# Minibinder mutations against an X-Tfes XVIPCD domain-containing protein

The target was an X-Tfes XVIPCD domain-containing protein from Xanthomonadaceae, possibly a single domain of it.

Target sequence: MRIDPPGHVGNALFHDAQRGVHAQDARAGRTPDQHSAQLSGSLASEMHAAGGQRIDAVMMSPDAARTFAVQGRVDDPAQLRVSMETMTAMNTPLEQSSQRVAENAARQSVALEQQQSQTQQQQQGARAMG

Starting minibinder: NKYEKSLLMFEKRLKIFEKNPAISKKSKEFFKKLLTEFKKFMELLEEDPDDEELRKKLNNLEDQLLVLISAFEQLAEEQQ

Here is the predicted structure of the unmutated complex.
């Protein structure tokens, strides 16, 4: 199941997260499963909320208690990084992560519509006075 | 204090990483720089324990150090 068609940041982030999570699964000798997909969705959702456009690396803390998604290089001070508790992230249903991405995108759309409406009202008001 | 526990772990890991040729000199220097900053902000927090901005900076540095540790450990495993 895909979040959205091409061009949607959430879909790109999910694909990036999945690649990184699958690499971690491979390192551990695991076959990707539902927890892998759920972790991928959680990281994508968190990076989307942080304004990220891609995920270049997925890392786990040494004790595996936390999982990180990184935009940029792991040794770049300008990196964008998000983190989650691993157990929470891997047990969050994929649909919940998909909904949070959609909700964030919808809030952006509503804010844009309100901004456009305020601009139109200002333009109409200026004409009426002028 | 949880940051003191983290600092102890970071310093132990640095000693191991300095001996590993698979880890680039630039990456080791970045780790050391972050660790120096972490120690500096810990000292500042002791002087002003309620400063939320300092706690946010410390948490961010802690996360950066953890990501580097994990990346360095992956490199070490690949060398075996």
């Amino acid at each position: 199941m895909r979040i959205d068609p091409p061009g949607h940041v959430g879909n790109a982030l999910f694909h990036d997260a999945q690649r990184g999570v699958h690499a971690q699964d491979a390192r551990a000798g695991r076959t990707p499963d539902q927890h892998s997909a759920q972790l991928s969705g959680s990281l994508a959702s968190e990076m989307h909320a942080a304004g990220g456009q891609r995920i270049d690396a997925v890392m786990m803390s040494p004790d595996a208690a936390r999982t990180f998604a990184v935009q940029g290089r792991v040794d770049d001070p300008a990196q964008l990084r998000v983190s989650m508790e691993t157990m929470t992230a891997m047990n969050t249903p994929l649909e919940q992560s998909s909904q949070r991405v959609a909700e964030n995108a919808a809030r952006q759309s509503v804010a844009l519509e309100q901004q456009q409406s305020q601009t139109q009202q200002q333009q109409q008001g200026a004409r009426a006075m002028g | 204090n949880k940051y003191e526990k983290s600092l102890l772990m970071f310093e132990k890991r640095l000693k191991i990483f300095e001996k590993n040729p698979a880890i680039s000199k630039k990456s080791k220097e970045f780790f050391k720089k972050l660790l120096t900053e972490f120690k500096k902000f810990m000292e500042l927090l002791e002087e002003d324990p309620d400063d939320e901005e300092l706690r946010k900076k410390l948490n961010n540095l802690e996360d950066q150090l953890l990501v580097l540790i994990s990346a360095f450990e992956q490199l070490a495993e690949e060398q075996q």

All structures and binding effects described here were inferred by computation, and none was observed experimentally.

## Helix 3 and the target's strands

The first mutant, D63T, replaced a binder aspartate that lay against target F68 and R81. Binding after D63T was predicted to fall sharply. T63 kept F68 but lost R81, suggesting that a negative side chain suited the spot beside this arginine. The starting design remained the current lead.

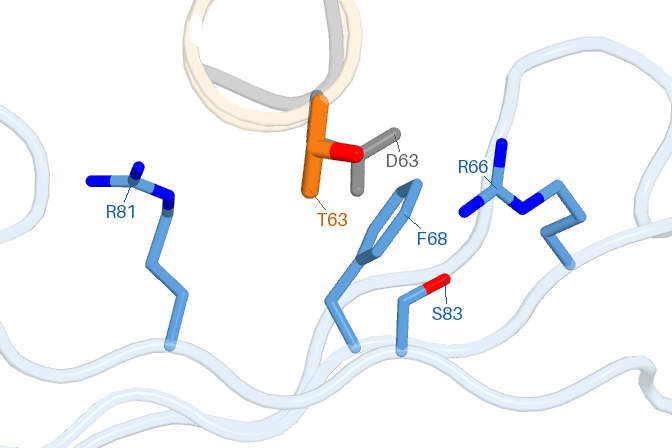
D63T near target R66, F68, R81 and S83, with the old side chain in gray, the new one in orange and target residues in blue. Throughout, dashed lines are the polar contacts of just the one model drawn; some don't hold up in repeat predictions, and the text doesn't count them.

L68Y changed a helix 3 leucine that rested on D75 in a target loop. Binding-wise, the modelled mutant was impaired. Y68 touched target V74 and D75 and hydrogen-bonded to the D75 backbone, so the added contacts did not explain the decline. Leucine stayed.

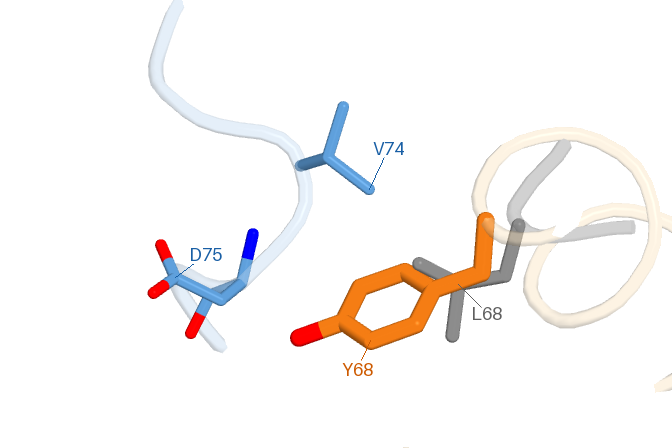
L68Y beside target V74 and D75.

Next came F30V/Q64F/S70I/A71V. Binder F30, on helix 2, had touched target D75 and P77, Q64 had met R81, S70 had touched M59 and hydrogen-bonded to the M60 backbone, and A71 had grazed M59 and V74. With these mutations the predicted complex was weaker, and they were dropped. F64 spread over target D75, D76, P77, Q79 and R81, and I70 and V71 added packing, but V30 only brushed D75 and position 70 lost its hydrogen bond. The extra nonpolar contact perhaps failed to repay those losses.

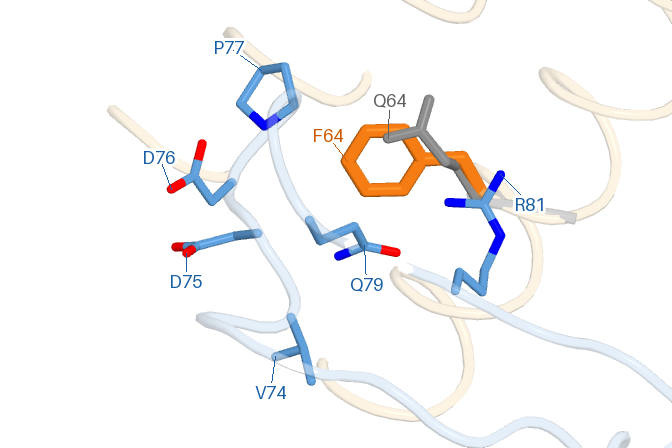
Q64F among target V74, D75, D76, P77, Q79 and R81.

L66K altered a binder leucine that sat on the ring of target F68. The model suggested that it severely hindered recognition of the target. K66 only skimmed target S61, P62 and F68, and binder S70 slipped off M59. The ring probably needed a nonpolar neighbour, so leucine was retained.

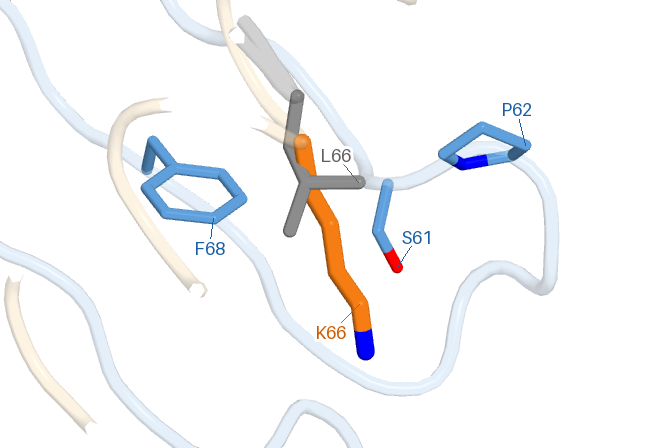
L66K near target S61, P62 and F68.

## Across helices 2 and 3

F30L/L68V/S70T/Q74N changed the binder's two side chains resting on target D75, its serine at M59 and M60, and Q74, which had hydrogen-bonded to target Q24 and leaned on R27. Predicted binding was greatly reduced. No reliable arrangement of the complex emerged, so no single mutation could be blamed, and none was kept.

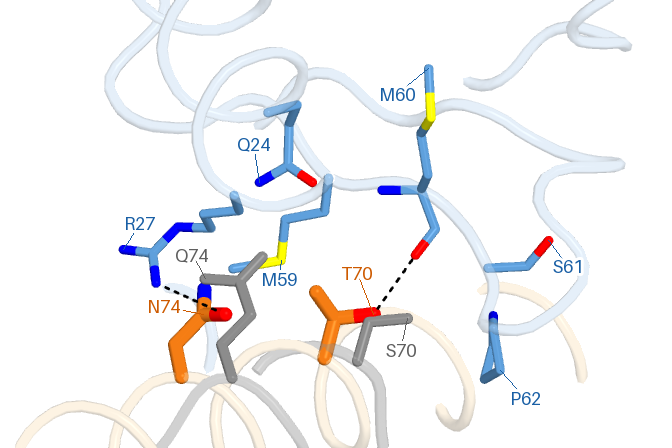
S70T/Q74N with target Q24, R27, M59, M60, S61 and P62.

F30Y/A71I/Q74V/E78W revisited binder F30 at the D75 loop, A71 near target M59 and V74, and Q74 at target Q24 and R27, along with E78, which had no lasting contact. In binding terms, the mutant was computed to be badly impaired and was discarded. Its placement on the target was too uncertain to reveal a cause.

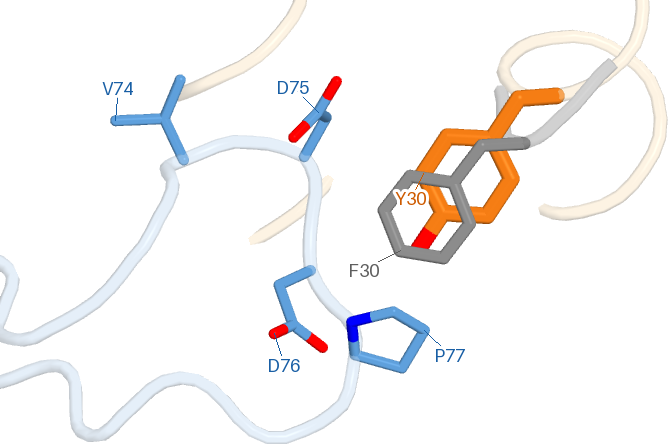
F30Y beside target V74, D75, D76 and P77.

D63Q/Q64K/L66K/A71G replaced three binder residues covering target F68 and R81, plus the lightly engaged A71. The expected complex was much weaker, leaving the current lead in place. The model could not settle how the chains met, although L66K had already done harm alone, and removing an acid while adding lysines near target R81 was plausibly unfavorable.

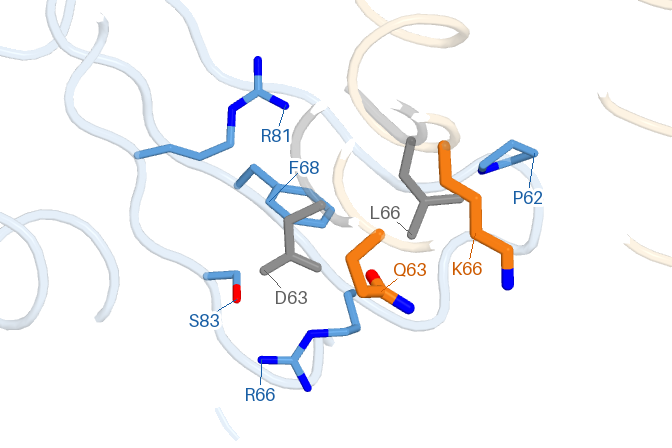
D63Q/L66K with target P62, R66, F68, R81 and S83.

## From target R81 to target R27

N60D changed a helix 3 asparagine that made two kinds of hydrogen bond to target R81, one involving backbone. The model suggested that it enhanced recognition. D60 kept the backbone bond and formed a salt bridge with R81, likely gaining charge attraction with little change in shape. This mutant became the current lead.

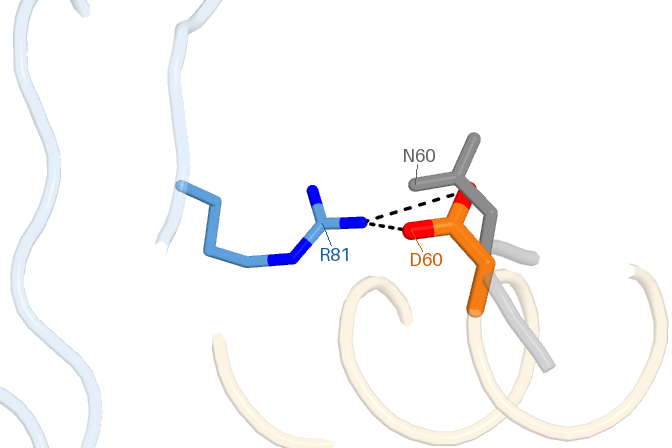
N60D beside target R81.

R13E/L66E/S70I/E73D was built on that lead. Binder R13 had grazed target P62, L66 had touched S61 and F68, S70 had touched M59, and E73 had no regular partner. Binding after these mutations was predicted to decline, and they were set aside. E66 kept only F68 and I70 reached M59 and F68, while binder Q74 lost target Q24 and M59. A charge beside the ring or extra bulk at position 70 could have been responsible.

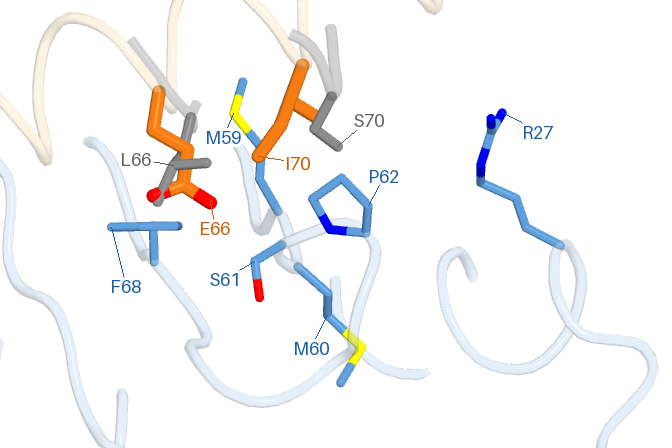
S70I/L66E with target R27, M59, M60, S61, P62 and F68.

F30V/K33R/S70V/A71V altered binder F30 at target D75 and P77, the unengaged K33, and the small S70 and A71 by target M59 and V74. Binding-wise, the prediction was far poorer, so the current lead stood. V70 and V71 touched M59 and V74 respectively, but V30 and R33 held nothing, and the hydrogen bonds from binder S27 to target D75 and binder Q74 to target Q24 vanished. The branched valines may have shifted the binder's seating.

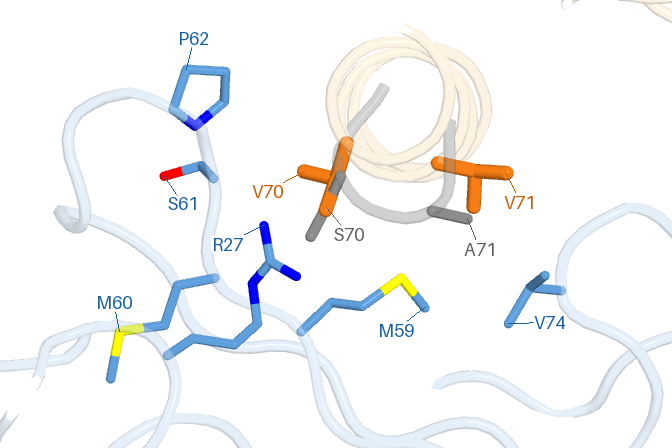
S70V/A71V with target R27, M59, M60, S61, P62 and V74.

In F30V/Q64H/Q74E/E78D, the outgoing binder residues were F30 at target D75 and P77, Q64 at R81, Q74 at Q24, R27 and M59, and the free E78. With this set introduced, the predicted complex was tighter, and it became the current lead. H64 retained R81 and hydrogen-bonded to target Q79 and the V74 backbone, E74 and D78 both formed salt bridges with R27, and V30 touched D75. Binder V67 and L68 gained packing on target V70 and V74 respectively, though D63 lost a salt bridge with target R66. The new polar contacts plausibly helped, but their shares could not be separated.

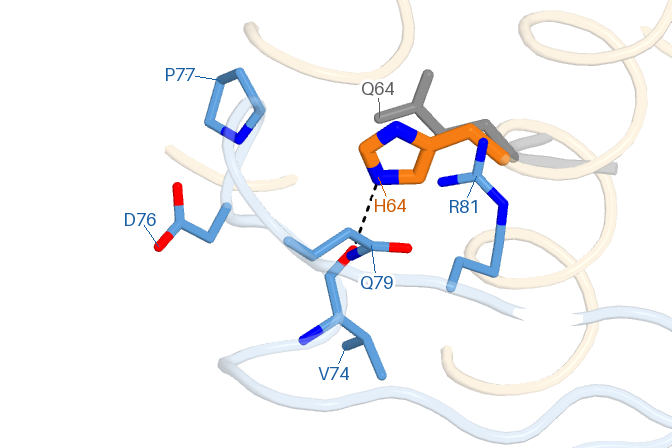
Q64H among target V74, D76, P77, Q79 and R81.

## The margins of the interface

E53K reversed the charge of a helix 3 residue with no consistent target contact. The model suggested essentially no effect on recognition. K53 was equally unengaged, probably too distant to matter, and was not adopted.

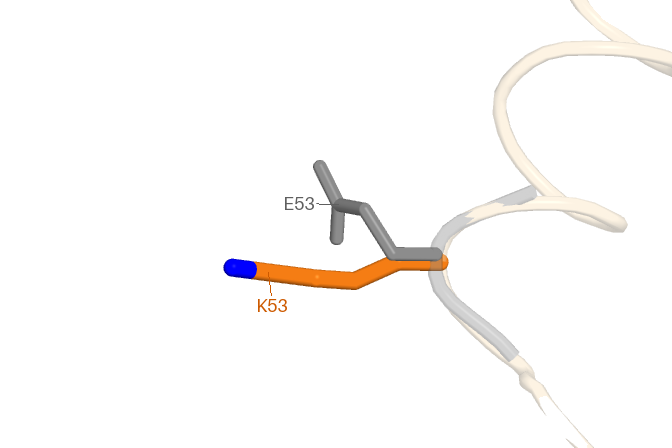
E53K, with no target residue close enough to be drawn.

K26R changed a helix 2 lysine lying near the similarly charged target R73. Predicted binding was about unchanged. R26 added a salt bridge with target D75 but remained close to R73, so the new pairing was perhaps worth little in those surroundings. The current lead kept lysine.

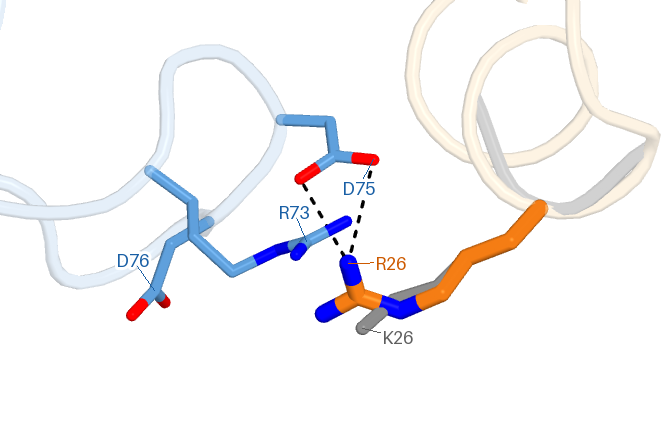
K26R near target R73, D75 and D76.

## Helix 3 and the D75 loop

V30M/V67F/E77N/D78E replaced binder V30 at target D75, V67 against target F68, V70 and V74, and two acids paired with target R27. The mutant's computed binding was heavily impaired, and it was dropped. F67 additionally reached M59 and R81, and binder D63 picked up target R66 and S83, but M30, N77 and E78 had no stable partners. Binder D60 also lost target R81, and S27 its bond to D75. The large ring may have pushed the binder out of position, although it was never tried alone.

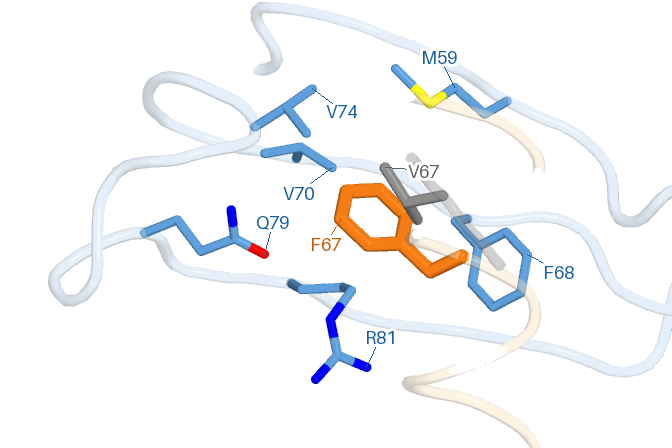
V67F among target M59, F68, V70, V74, Q79 and R81.

E74Q reverted the binder glutamate that hydrogen-bonded to target Q24, touched M59 and formed a salt bridge with R27. The modelled complex was scarcely different. Q74 kept Q24 and M59 and traded the salt bridge for a backbone hydrogen bond with R27, suggesting that this charge was dispensable with binder E77 and D78 present. E74 stayed.

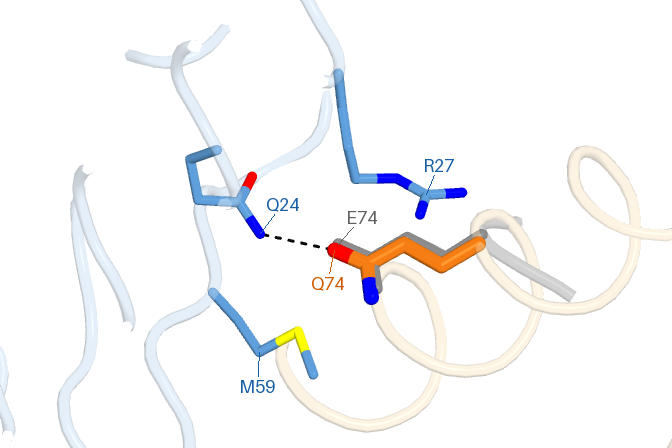
E74Q with target Q24, R27 and M59.

S70F replaced the binder serine that touched target M59 and hydrogen-bonded to the M60 backbone. The model suggested that it strongly hindered recognition. F70 contacted target Q24, M59 and M60 without that bond, while binder E74 lost Q24 and M59, and D63 lost R81. The site probably had little spare room, consistent with the poorer showing of every mutant that enlarged it. Serine was kept.

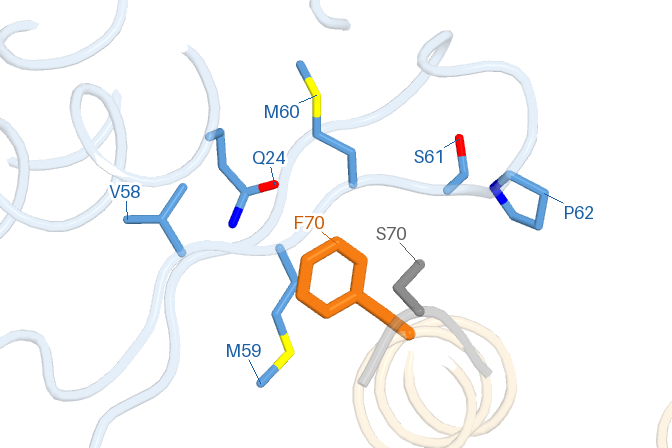
S70F with target Q24, V58, M59, M60, S61 and P62.

D63L put a nonpolar side chain in place of the binder aspartate at target F68 and R81. Binding after D63L was predicted to drop steeply. L63 touched both and also S83, but binder D60 lost its backbone bond with R81 and E74 its salt bridge with R27. As with threonine, the missing negative charge was a likely cause, and aspartate remained.

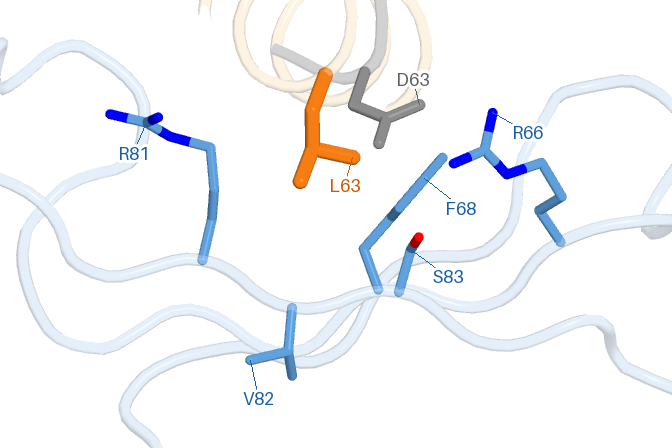
D63L among target R66, F68, R81, V82 and S83.

S27Y changed the helix 2 serine that hydrogen-bonded to target D75. Binding-wise, the mutant was predicted to be much worse and was not kept. Y27 lay against target V74 and D75 without the hydrogen bond, and binder D63 lost R81. A small hydroxyl side chain apparently fitted this loop better than a bulky one.

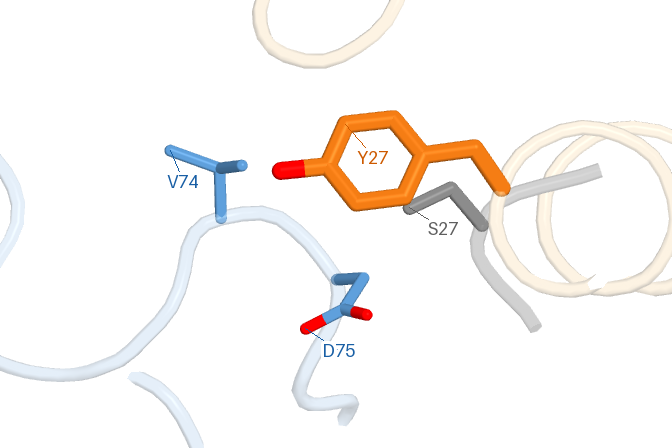
S27Y beside target V74 and D75.

## The assembled interface

The best design carried F30V/N60D/Q64H/Q74E/E78D. It was predicted to bind better than the start, with a confidently modelled interface.

Final minibinder: NKYEKSLLMFEKRLKIFEKNPAISKKSKEVFKKLLTEFKKFMELLEEDPDDEELRKKLNDLEDHLLVLISAFEELAEDQQ

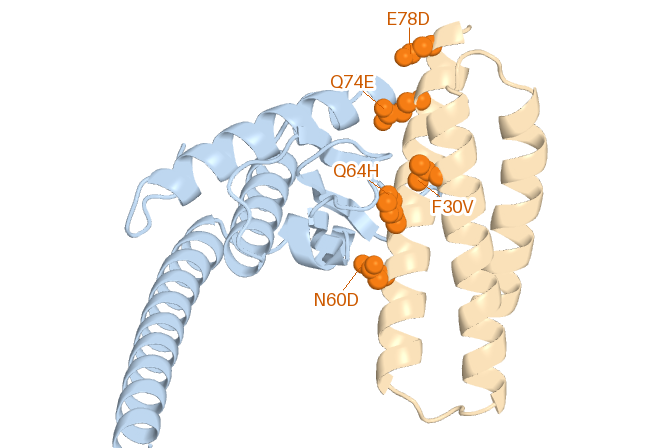
The final complex, with the target in pale blue, the binder in pale orange and side chains that differ from the start as orange spheres.

The predictions favored a nonpolar centre on helix 3, with binder L66, V67 and L68 covering target F68, V70 and V74, flanked by acids. At one end, binder D60 and D63 suited target R81, and N60D was the only improvement traced to one mutation. At the other, binder E77 and D78 met target R27, while position 74 accepted glutamate or glutamine for bonding to Q24. Binder H64, bonding to target Q79 and the V74 backbone, was favored as part of a group, as were V30 and D78.

The predictions also favored small serines at binder positions 27 and 70, hydrogen-bonded to target D75 and the M60 backbone. They argued against removing the acid at binder position 63, placing a charge at 66, or putting aromatic rings at 27, 68 or 70, and less certainly at 67. Larger side chains often touched more of this target yet gave poorer predicted binding, frequently with polar contacts lost elsewhere.